The target, a putative bacterial pterin-4-alpha-carbinolamine dehydratase: MAALSKAEIQEKLKSLPEWSLAGNEIHRKFTLKSFMPAIAFVNKIAEAAEQANHHPDITINYNQVSINLSTHSEGGITQKDFQLAETLDKIYSAGS

The starting binder, a nanobody: QVQLQESGGGLVQPGGSLRLSCAASGYTDDNVVMNWVRQAPGEGREWVSGILLFIDVPYYADSVKGRFTIARDNVKNTLYLLMDSLKSDDTAVYYCARRKLISGRLQTFDYWGQGTQVTVSS

Co-folded model of the target and the binder:
């Protein structure tokens, strides 16, 4: 799986409007109702990451969960990053 | 189209257990949340639990966490709600219902079962 071009990244981001390009990563911050729902969300996305064998950078600030995705082995952003981003959006939406 | 049929309701004493089933037919898309929703007499519908079929991720209302378990059998295309430690205020008609995810956004309920009665009474 090869790193995506800037044009390909921009095209894929059109379908993921809550995600943005941040350096060599794609990024989204998820806001939960409170701390325990944020932890529950992290546990759900951890399970999804294990199933995909592809793991995000996760930062938890109280009720906010910040996610950064890239594919270090390819030196950039790949289809795996976008596939996991879509899954995380689905997990977040289903919990709302 | 999709058809949903619930079963397994009945009369149970407080502290007891029940397992509800929802048989689904015509179902081919895993990009959905399958749900249990209940309605007590004279009240509005209350969401109870859901499962995102794509990756089997369960969700629970605060009122049932730790007592209820949602599960599915992919082979039989059947959704279950395992209810433990039942209380009188769990008395309601329980519906199986579906919501699709389109472009990462959860849609309104598009299919409902006919409901199964659960009565928790001594």
């Amino acid at each position: 799986m090869a790193a995506l071009s800037k044009a390909e990244i921009q095209e894929k981001l059109k379908s993921l409007p809550e995600w943005s390009l941040a350096g060599n990563e794609i990024h989204r911050k998820f806001t939960l109702k409170s701390f325990m729902p944020a932890i529950a969300f992290v546990n759900k996305i951890a399970e999804a990451a294990e199933q995909a064998n592809h793991h995000p950078d996760i930062t938890i600030n109280y009720n906010q969960v910040s996610i950064n995705l890239s594919t270090h082995s390819e030196g950039g952003i790949t289809q795996k990053d976008f596939q996991l981003a879509e899954t995380l959006d689905k997990i977040y939406s289903a919990g709302s | 189209q999709v058809q949903l049929q619930e079963s397994g309701g009945g009369l149970v004493q407080p502290g007891g257990s029940l397992r509800l089933s929802c048989a689904a037919s015509g179902y081919t898309d895993d990009n959905v949340v399958m749900n249990w929703v209940r309605q007590a007499p004279g009240e509005g519908r209350e969401w109870v639990s859901g499962i995102l079929l794509f990756i089997d991720v369960p969700y629970y209302a605060d009122s049932v966490k730790g007592r209820f378990t949602i599960a599915r059998d992919n082979v039989k295309n059947t959704l279950y709600l395992l209810m433990d430690s039942l209380k009188s205020d769990d008395t309601a008609v329980y519906y199986c219902a579906r919501r699709k995810l389109i472009s990462g956004r959860l849609q309104t309920f598009d299919y409902w079962g006919q409901g199964t009665q659960v009565t928790v009474s001594s």

The site is mostly helical and joins two stretches of the target: Lys44, Glu47, Ala48 and Gln51 in one, Thr87 to Ser96 in the other. The nanobody meets it with all three CDR loops. Numbering runs sequentially along each chain, without an antibody scheme. All structures and binding outcomes here are computed rather than measured.

## Positions 31 and 52

What happens to binding with glycine in place of the binder's Asn31 and phenylalanine in place of Leu52? It is predicted to go down. Asn31, in CDR1, hydrogen-bonds to the target's Lys90, while Leu52, in CDR2, rests against the target's Lys90 and Ile91. The variant cannot be placed reliably, and either the missing amide or the bulkier ring could be responsible.

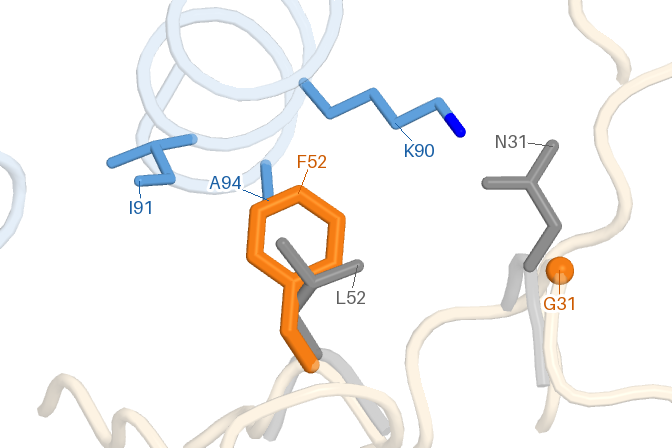
Gly31 and Phe52 overlaid on the earlier pose, with old side chains gray, new orange, and target Lys90, Ile91 and Ala94 blue. Here and below, any dashes link polar atoms that lie close in one sampled model; the text goes by what most predictions agree on, which may be fewer bonds.

## Leucine at 57

Does leucine in place of Val57 tighten or loosen the modelled complex? It tightens it greatly. Valine at this CDR2 position touches only the target's Lys44, whereas leucine also reaches Glu47 and Ile91. The longer side chain probably buries more nonpolar surface, outweighing a lost hydrogen bond from the binder's Gly104 backbone to the target's Ser93. This design becomes the current lead.

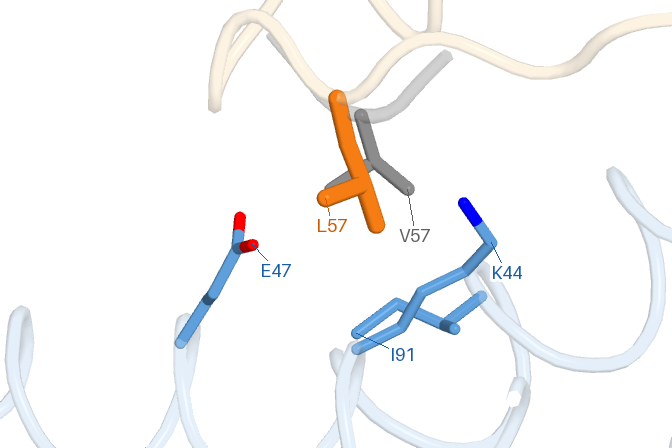
Leucine in place of Val57, with target Lys44, Glu47 and Ile91.

## Threonine at 32

What does threonine in place of Val32 do to the interaction? It is predicted to loosen it. Neither residue keeps steady contact with the target, so this CDR1 change presumably acts indirectly. The binder's Phe54 leaves the target's Lys90, and Leu106 loses its backbone hydrogen bond to the target's Ser93, although Gly104 regains its own.

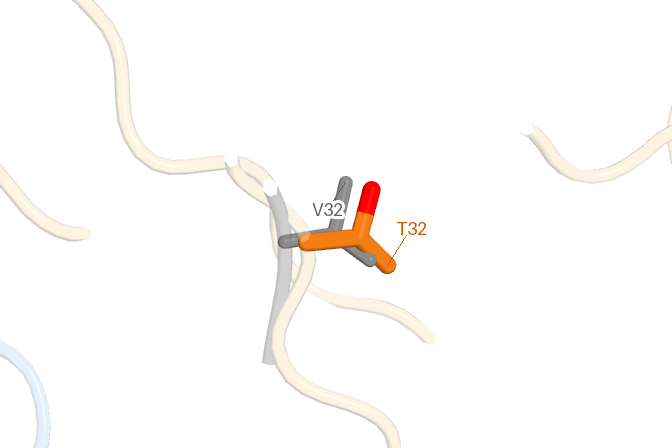
Threonine in place of Val32, with no target residue near enough to show.

## Positions 58 and 104

How does binding respond to threonine in place of Pro58 and valine in place of Gly104? It likely falls sharply. In the current lead, the Pro58 backbone hydrogen-bonds to the target's Lys44, and Gly104, in CDR3, grazes the target's Asp89, Lys90 and Ser93. No dependable structure emerges, and this design alone cannot separate the two changes.

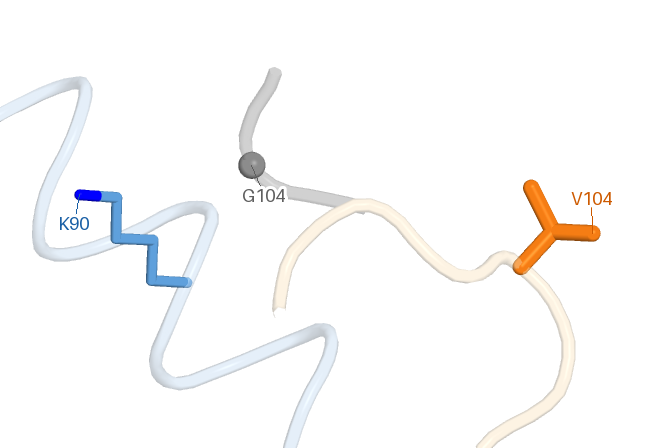
Valine in place of Gly104, overlaid on the earlier pose beside target Lys90.

## Tyrosine at 101

Is the modelled complex tighter or looser with tyrosine in place of Leu101? It is tighter. Both CDR3 residues lie against the target's Lys90, but tyrosine also hydrogen-bonds to its backbone. A ring tipped with a hydroxyl plausibly suits both the lysine's hydrocarbon stem and its polar main chain. Tyr101 joins Leu57 in the current lead.

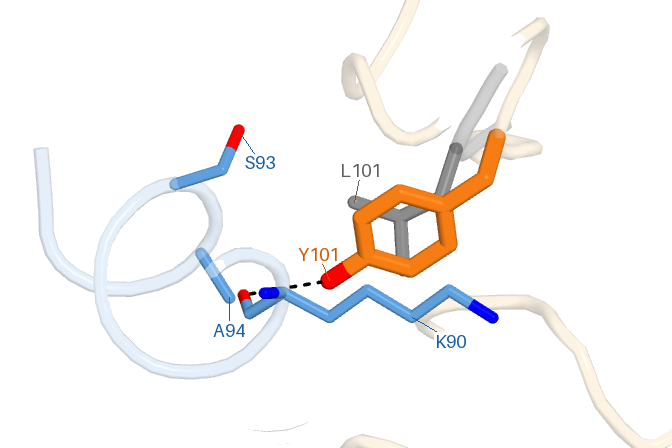
Tyrosine in place of Leu101, with target Lys90, Ser93 and Ala94.

## Serine at 59

What does serine in place of Tyr59 do to the interaction? In the model, it loosens it greatly. This CDR2 tyrosine covers the target's Lys44, Ala94 and Gly95 and hydrogen-bonds to the Ile91 backbone. Serine keeps a hydroxyl but is probably too short for either job, and the variant's placement is uncertain.

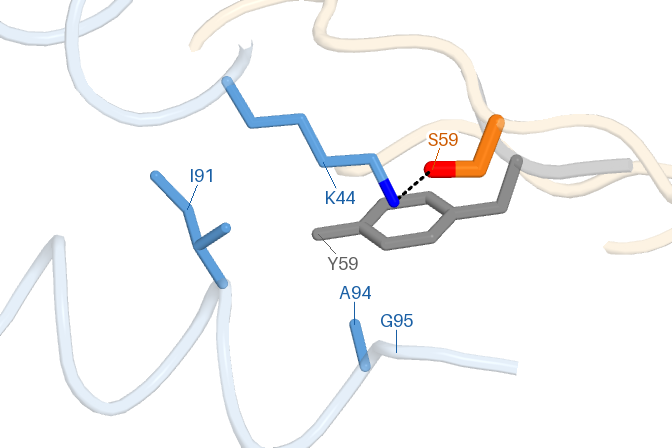
Serine in place of Tyr59, with target Lys44, Ile91, Ala94 and Gly95.

## Serine at 31

What happens to binding with serine in place of Asn31? It is predicted to drop steeply. Serine hydrogen-bonds to the target's Lys90 just as asparagine does, so the contacts do not explain the loss. Keeping a hydrogen bond does not make two side chains interchangeable.

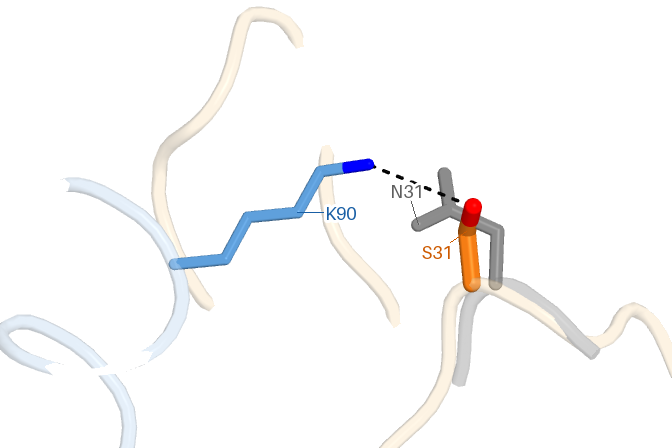
Serine in place of Asn31, with target Lys90.

## Aspartate at 104

Does aspartate in place of Gly104 tighten or loosen the computed complex? It loosens it severely. Glycine only brushes the target's Lys90, yet its replacement leaves no reliable binding arrangement. Together with the valine design, this suggests that the loop needs glycine's small size or backbone freedom.

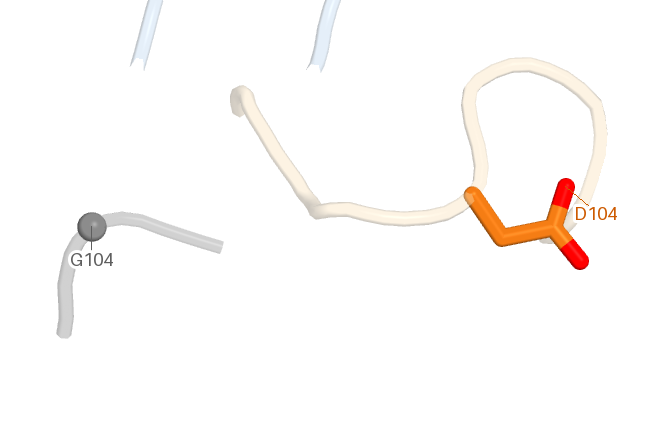
Aspartate in place of Gly104, overlaid on the earlier pose, with no target residue in range.

## Glutamine at 101

How does glutamine in place of Tyr101 affect the interaction? The prediction is a much looser one. Tyrosine both leans on the target's Lys90 and bonds to its backbone, while the glutamine design has no convincing fit. Glutamine can form hydrogen bonds too, so the missing ingredient may be the nonpolar surface that tyrosine and leucine share.

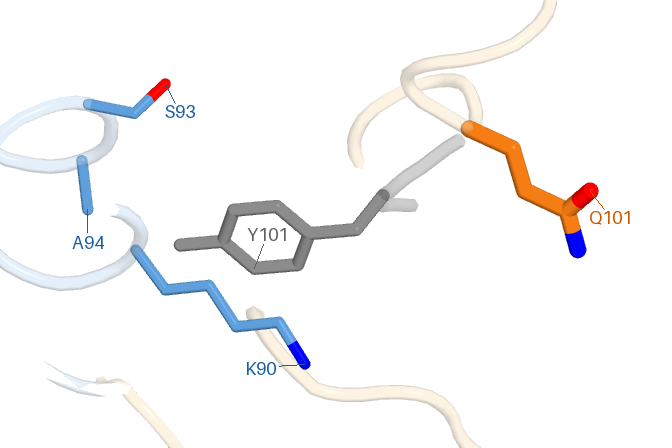
Glutamine in place of Tyr101, overlaid on the earlier pose near target Lys90, Ser93 and Ala94.

## Asparagine at 55

Where does binding go with asparagine in place of Ile55? It likely goes far down. This CDR2 isoleucine nestles against the target's Gln51 and Ile91, with a backbone hydrogen bond to Gln51. Asparagine, similar in size but polar, hardly reaches either, which suggests a need for hydrophobic character. The binder's Leu57 and Leu106 also lose contacts.

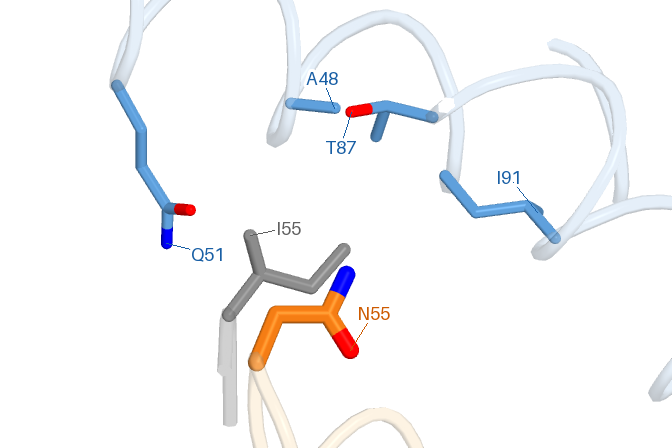
Asparagine in place of Ile55, with target Ala48, Gln51, Thr87 and Ile91.

## Glutamate at 101

Does glutamate in place of Tyr101 tighten or loosen the modelled complex? It loosens it greatly. One might expect a salt bridge with the target's Lys90, but no trustworthy structure appears. As with glutamine, a flexible polar side chain seems a poor substitute for tyrosine's packing on that lysine.

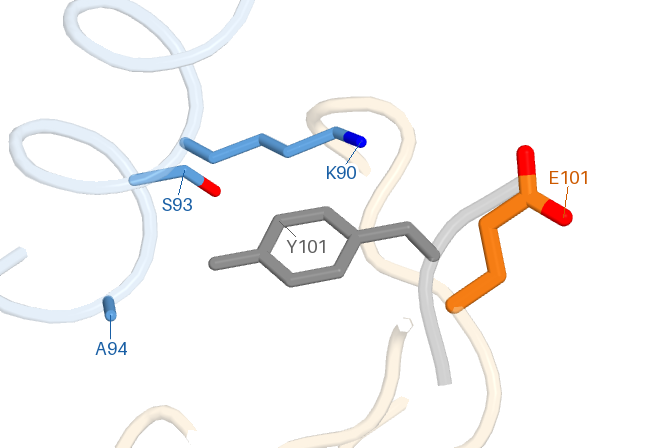
Glutamate in place of Tyr101, overlaid on the earlier pose near target Lys90, Ser93 and Ala94.

## Aspartate at 57

What does aspartate in place of Leu57 do to the interaction? It is expected to weaken it drastically. Leucine spans the target's Lys44, Glu47 and Ile91. The variant's placement is unresolved, but a short, charged side chain would plausibly cover Ile91 poorly and repel Glu47.

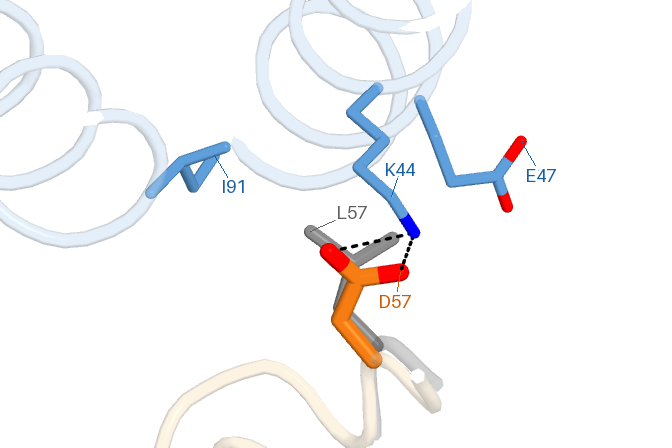
Aspartate in place of Leu57, with target Lys44, Glu47 and Ile91.

## Arginine at 59

What happens to binding with arginine in place of Tyr59? Predicted binding falls sharply, and the model settles on no clear arrangement. Arginine has the length serine lacks, but would bring positive charge near the target's Lys44. Both results suggest that tyrosine's ring and hydroxyl particularly suit the surface around the target's Ile91 and Ala94.

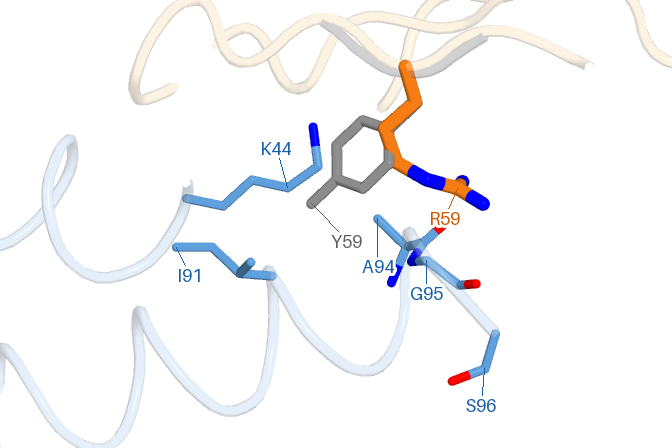
Arginine in place of Tyr59, with target Lys44, Ile91, Ala94, Gly95 and Ser96.

## Positions 105 and 106

Do lysine in place of Arg105 and phenylalanine in place of Leu106, both in CDR3, tighten or loosen the modelled complex? They tighten it. Position 105 only skims the target's Ser93 either way. Phe106 keeps leucine's contacts with the target's Ser93 and Ala94 and adds Lys90.

Nearby, the binder's Arg99 gains hydrogen bonds to the target backbone at Ser93 and Ala94, and Val33 meets that alanine. In exchange, Ile55 stops packing against the target's Gln51 and Tyr101 loses its hydrogen bond. The broader ring may help, but neither change is tested alone. Both enter the current lead.

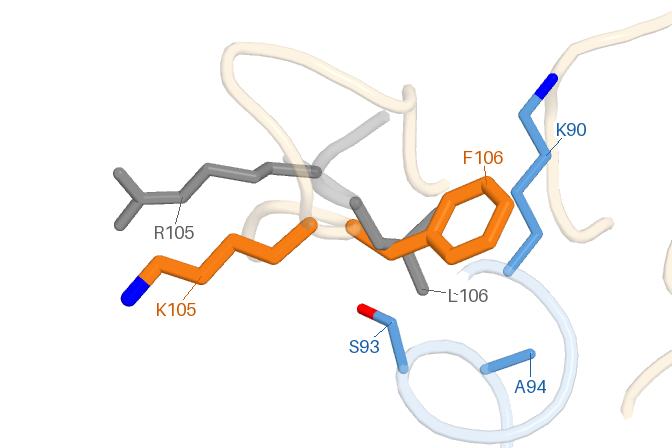
Lysine in place of Arg105 and phenylalanine in place of Leu106, with target Lys90, Ser93 and Ala94.

## Positions 55 and 106

What do glycine in place of Ile55 and leucine in place of Phe106 do to the interaction? They loosen it greatly in the model. Gly55 gives up the target's Ile91 and the hydrogen bond to Gln51, while Leu106 retains only packing on the target's Ser93. The binder's Arg99 loses both hydrogen bonds, though Tyr101 recovers its own. Both changes remove nonpolar bulk, and either may contribute.

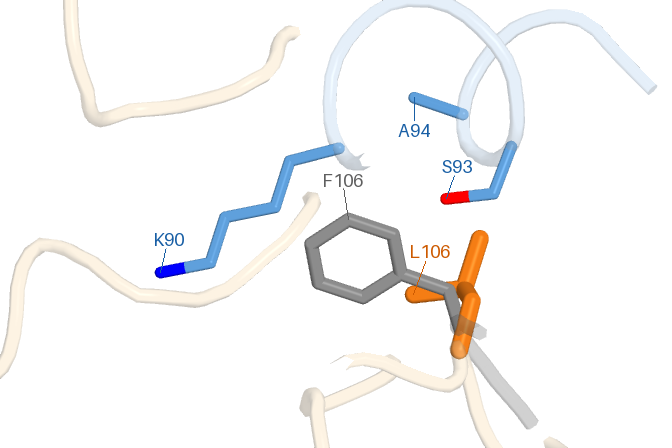
Leucine in place of Phe106, with target Lys90, Ser93 and Ala94.

## Threonine at 58

What happens to binding with threonine in place of Pro58 on its own? It likely stays about the same, and the current lead keeps proline. The hydrogen bond to the target's Lys44 survives, presumably because it comes from the backbone. This points to Val104 as the problem in the earlier pair, although the lead has since changed.

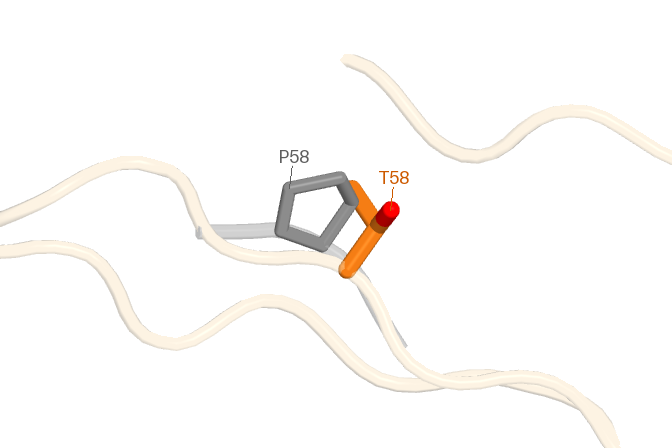
Threonine in place of Pro58, with no target residue near enough to show.

## Phenylalanine at 57, methionine at 106

Is the computed complex tighter or looser with phenylalanine in place of Leu57 and methionine in place of Phe106? It is far looser. Phe57 keeps leucine's partners, but Met106 loses the target's Lys90 and the backbone hydrogen bond to Ser93. The binder's Ile55 shifts from the target's Ile91 toward Ala48 and Gln51, losing its hydrogen bond. Crowding at 57 or the missing ring at 106 could be responsible.

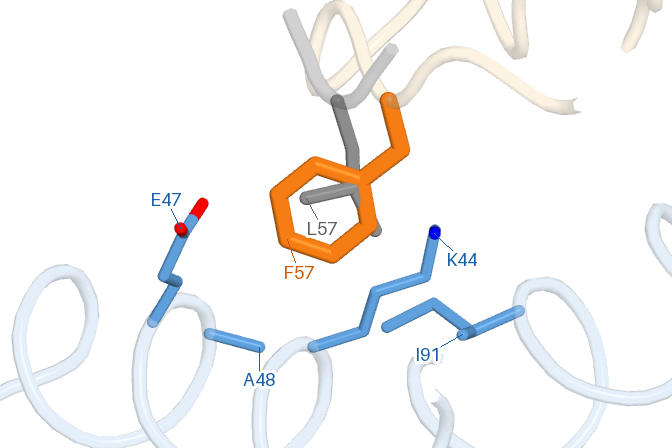
Phenylalanine in place of Leu57, with target Lys44, Glu47, Ala48 and Ile91.

## Aspartate at 57 in a new setting

With Lys105 and Phe106 present, what does aspartate in place of Leu57 do? The predicted interaction is again much looser. Aspartate forms a salt bridge with the target's Lys44, but sits near the like-charged Glu47 and loses Ile91. The binder's Ile55 and Arg99 also lose hydrogen bonding. The ion pair apparently cannot repay those costs.

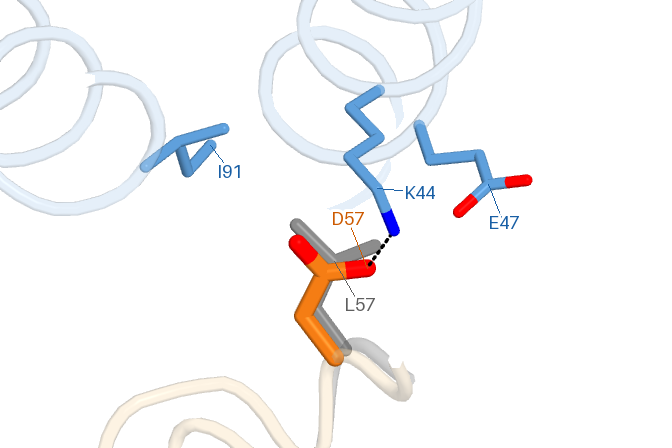
Aspartate in place of Leu57, beside target Lys44, Glu47 and Ile91.

## Isoleucine at 57, serine at 106

How does binding respond to isoleucine in place of Leu57 and serine in place of Phe106? It is predicted to fall a long way. Ile57 holds the target's Lys44 and Ile91 but misses Glu47, and Ser106 makes no lasting contact. The binder's Tyr101 and Gln107 pick up the target's Ser93, seemingly too little to offset packing lost at both positions.

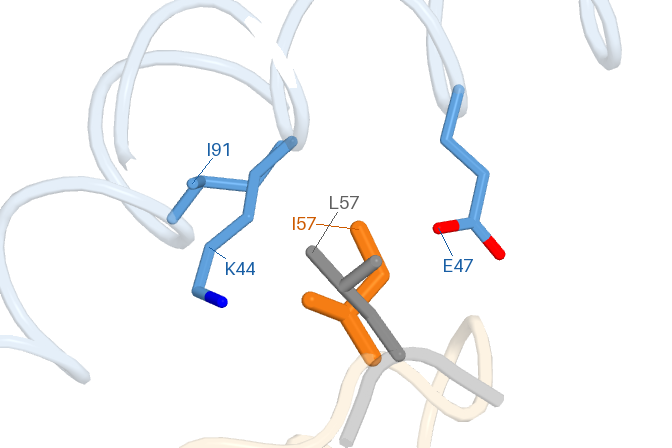
Isoleucine in place of Leu57, with target Lys44, Glu47 and Ile91.

## What the predictions favor

The best design carries Leu57, Tyr101, Lys105 and Phe106, and is predicted to bind far better than the start, with a confidently modelled interface: QVQLQESGGGLVQPGGSLRLSCAASGYTDDNVVMNWVRQAPGEGREWVSGILLFIDLPYYADSVKGRFTIARDNVKNTLYLLMDSLKSDDTAVYYCARRKYISGKFQTFDYWGQGTQVTVSS

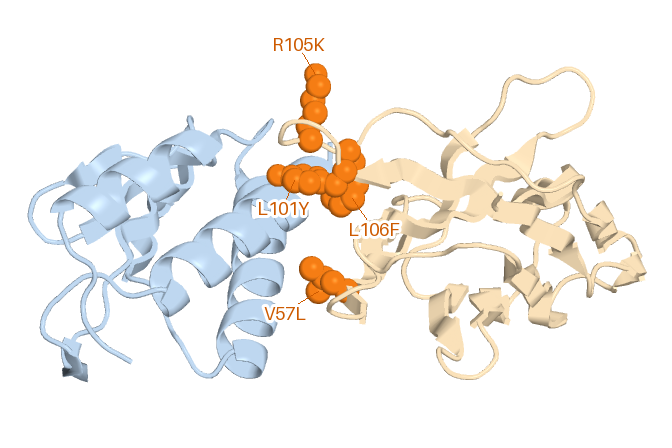
The whole final complex, with the target pale blue, the binder pale orange and the changed side chains as orange spheres.

So what does this target want? In CDR2, the predictions favor hydrophobic side chains around the target's Ile91: Leu52, Ile55 and especially Leu57, which also reaches the target's Lys44 and Glu47. Beside them, Tyr59 supplies a ring for packing and a hydrogen bond to the target backbone.

Along the target's Lys90, Ser93 and Ala94, they favor aromatic residues in CDR3: Tyr101 and, in company with Lys105, Phe106. The binder's Asn31 and Arg99 add hydrogen bonds there. Val32 and Gly104 appear worth keeping despite little direct contact, while position 58 tolerates threonine.

The predictions argue against putting small, polar or charged side chains in place of those that pack. That includes acids at 57 and 101, because the target's neighbouring lysines seem better served by nonpolar contact than by an opposite charge.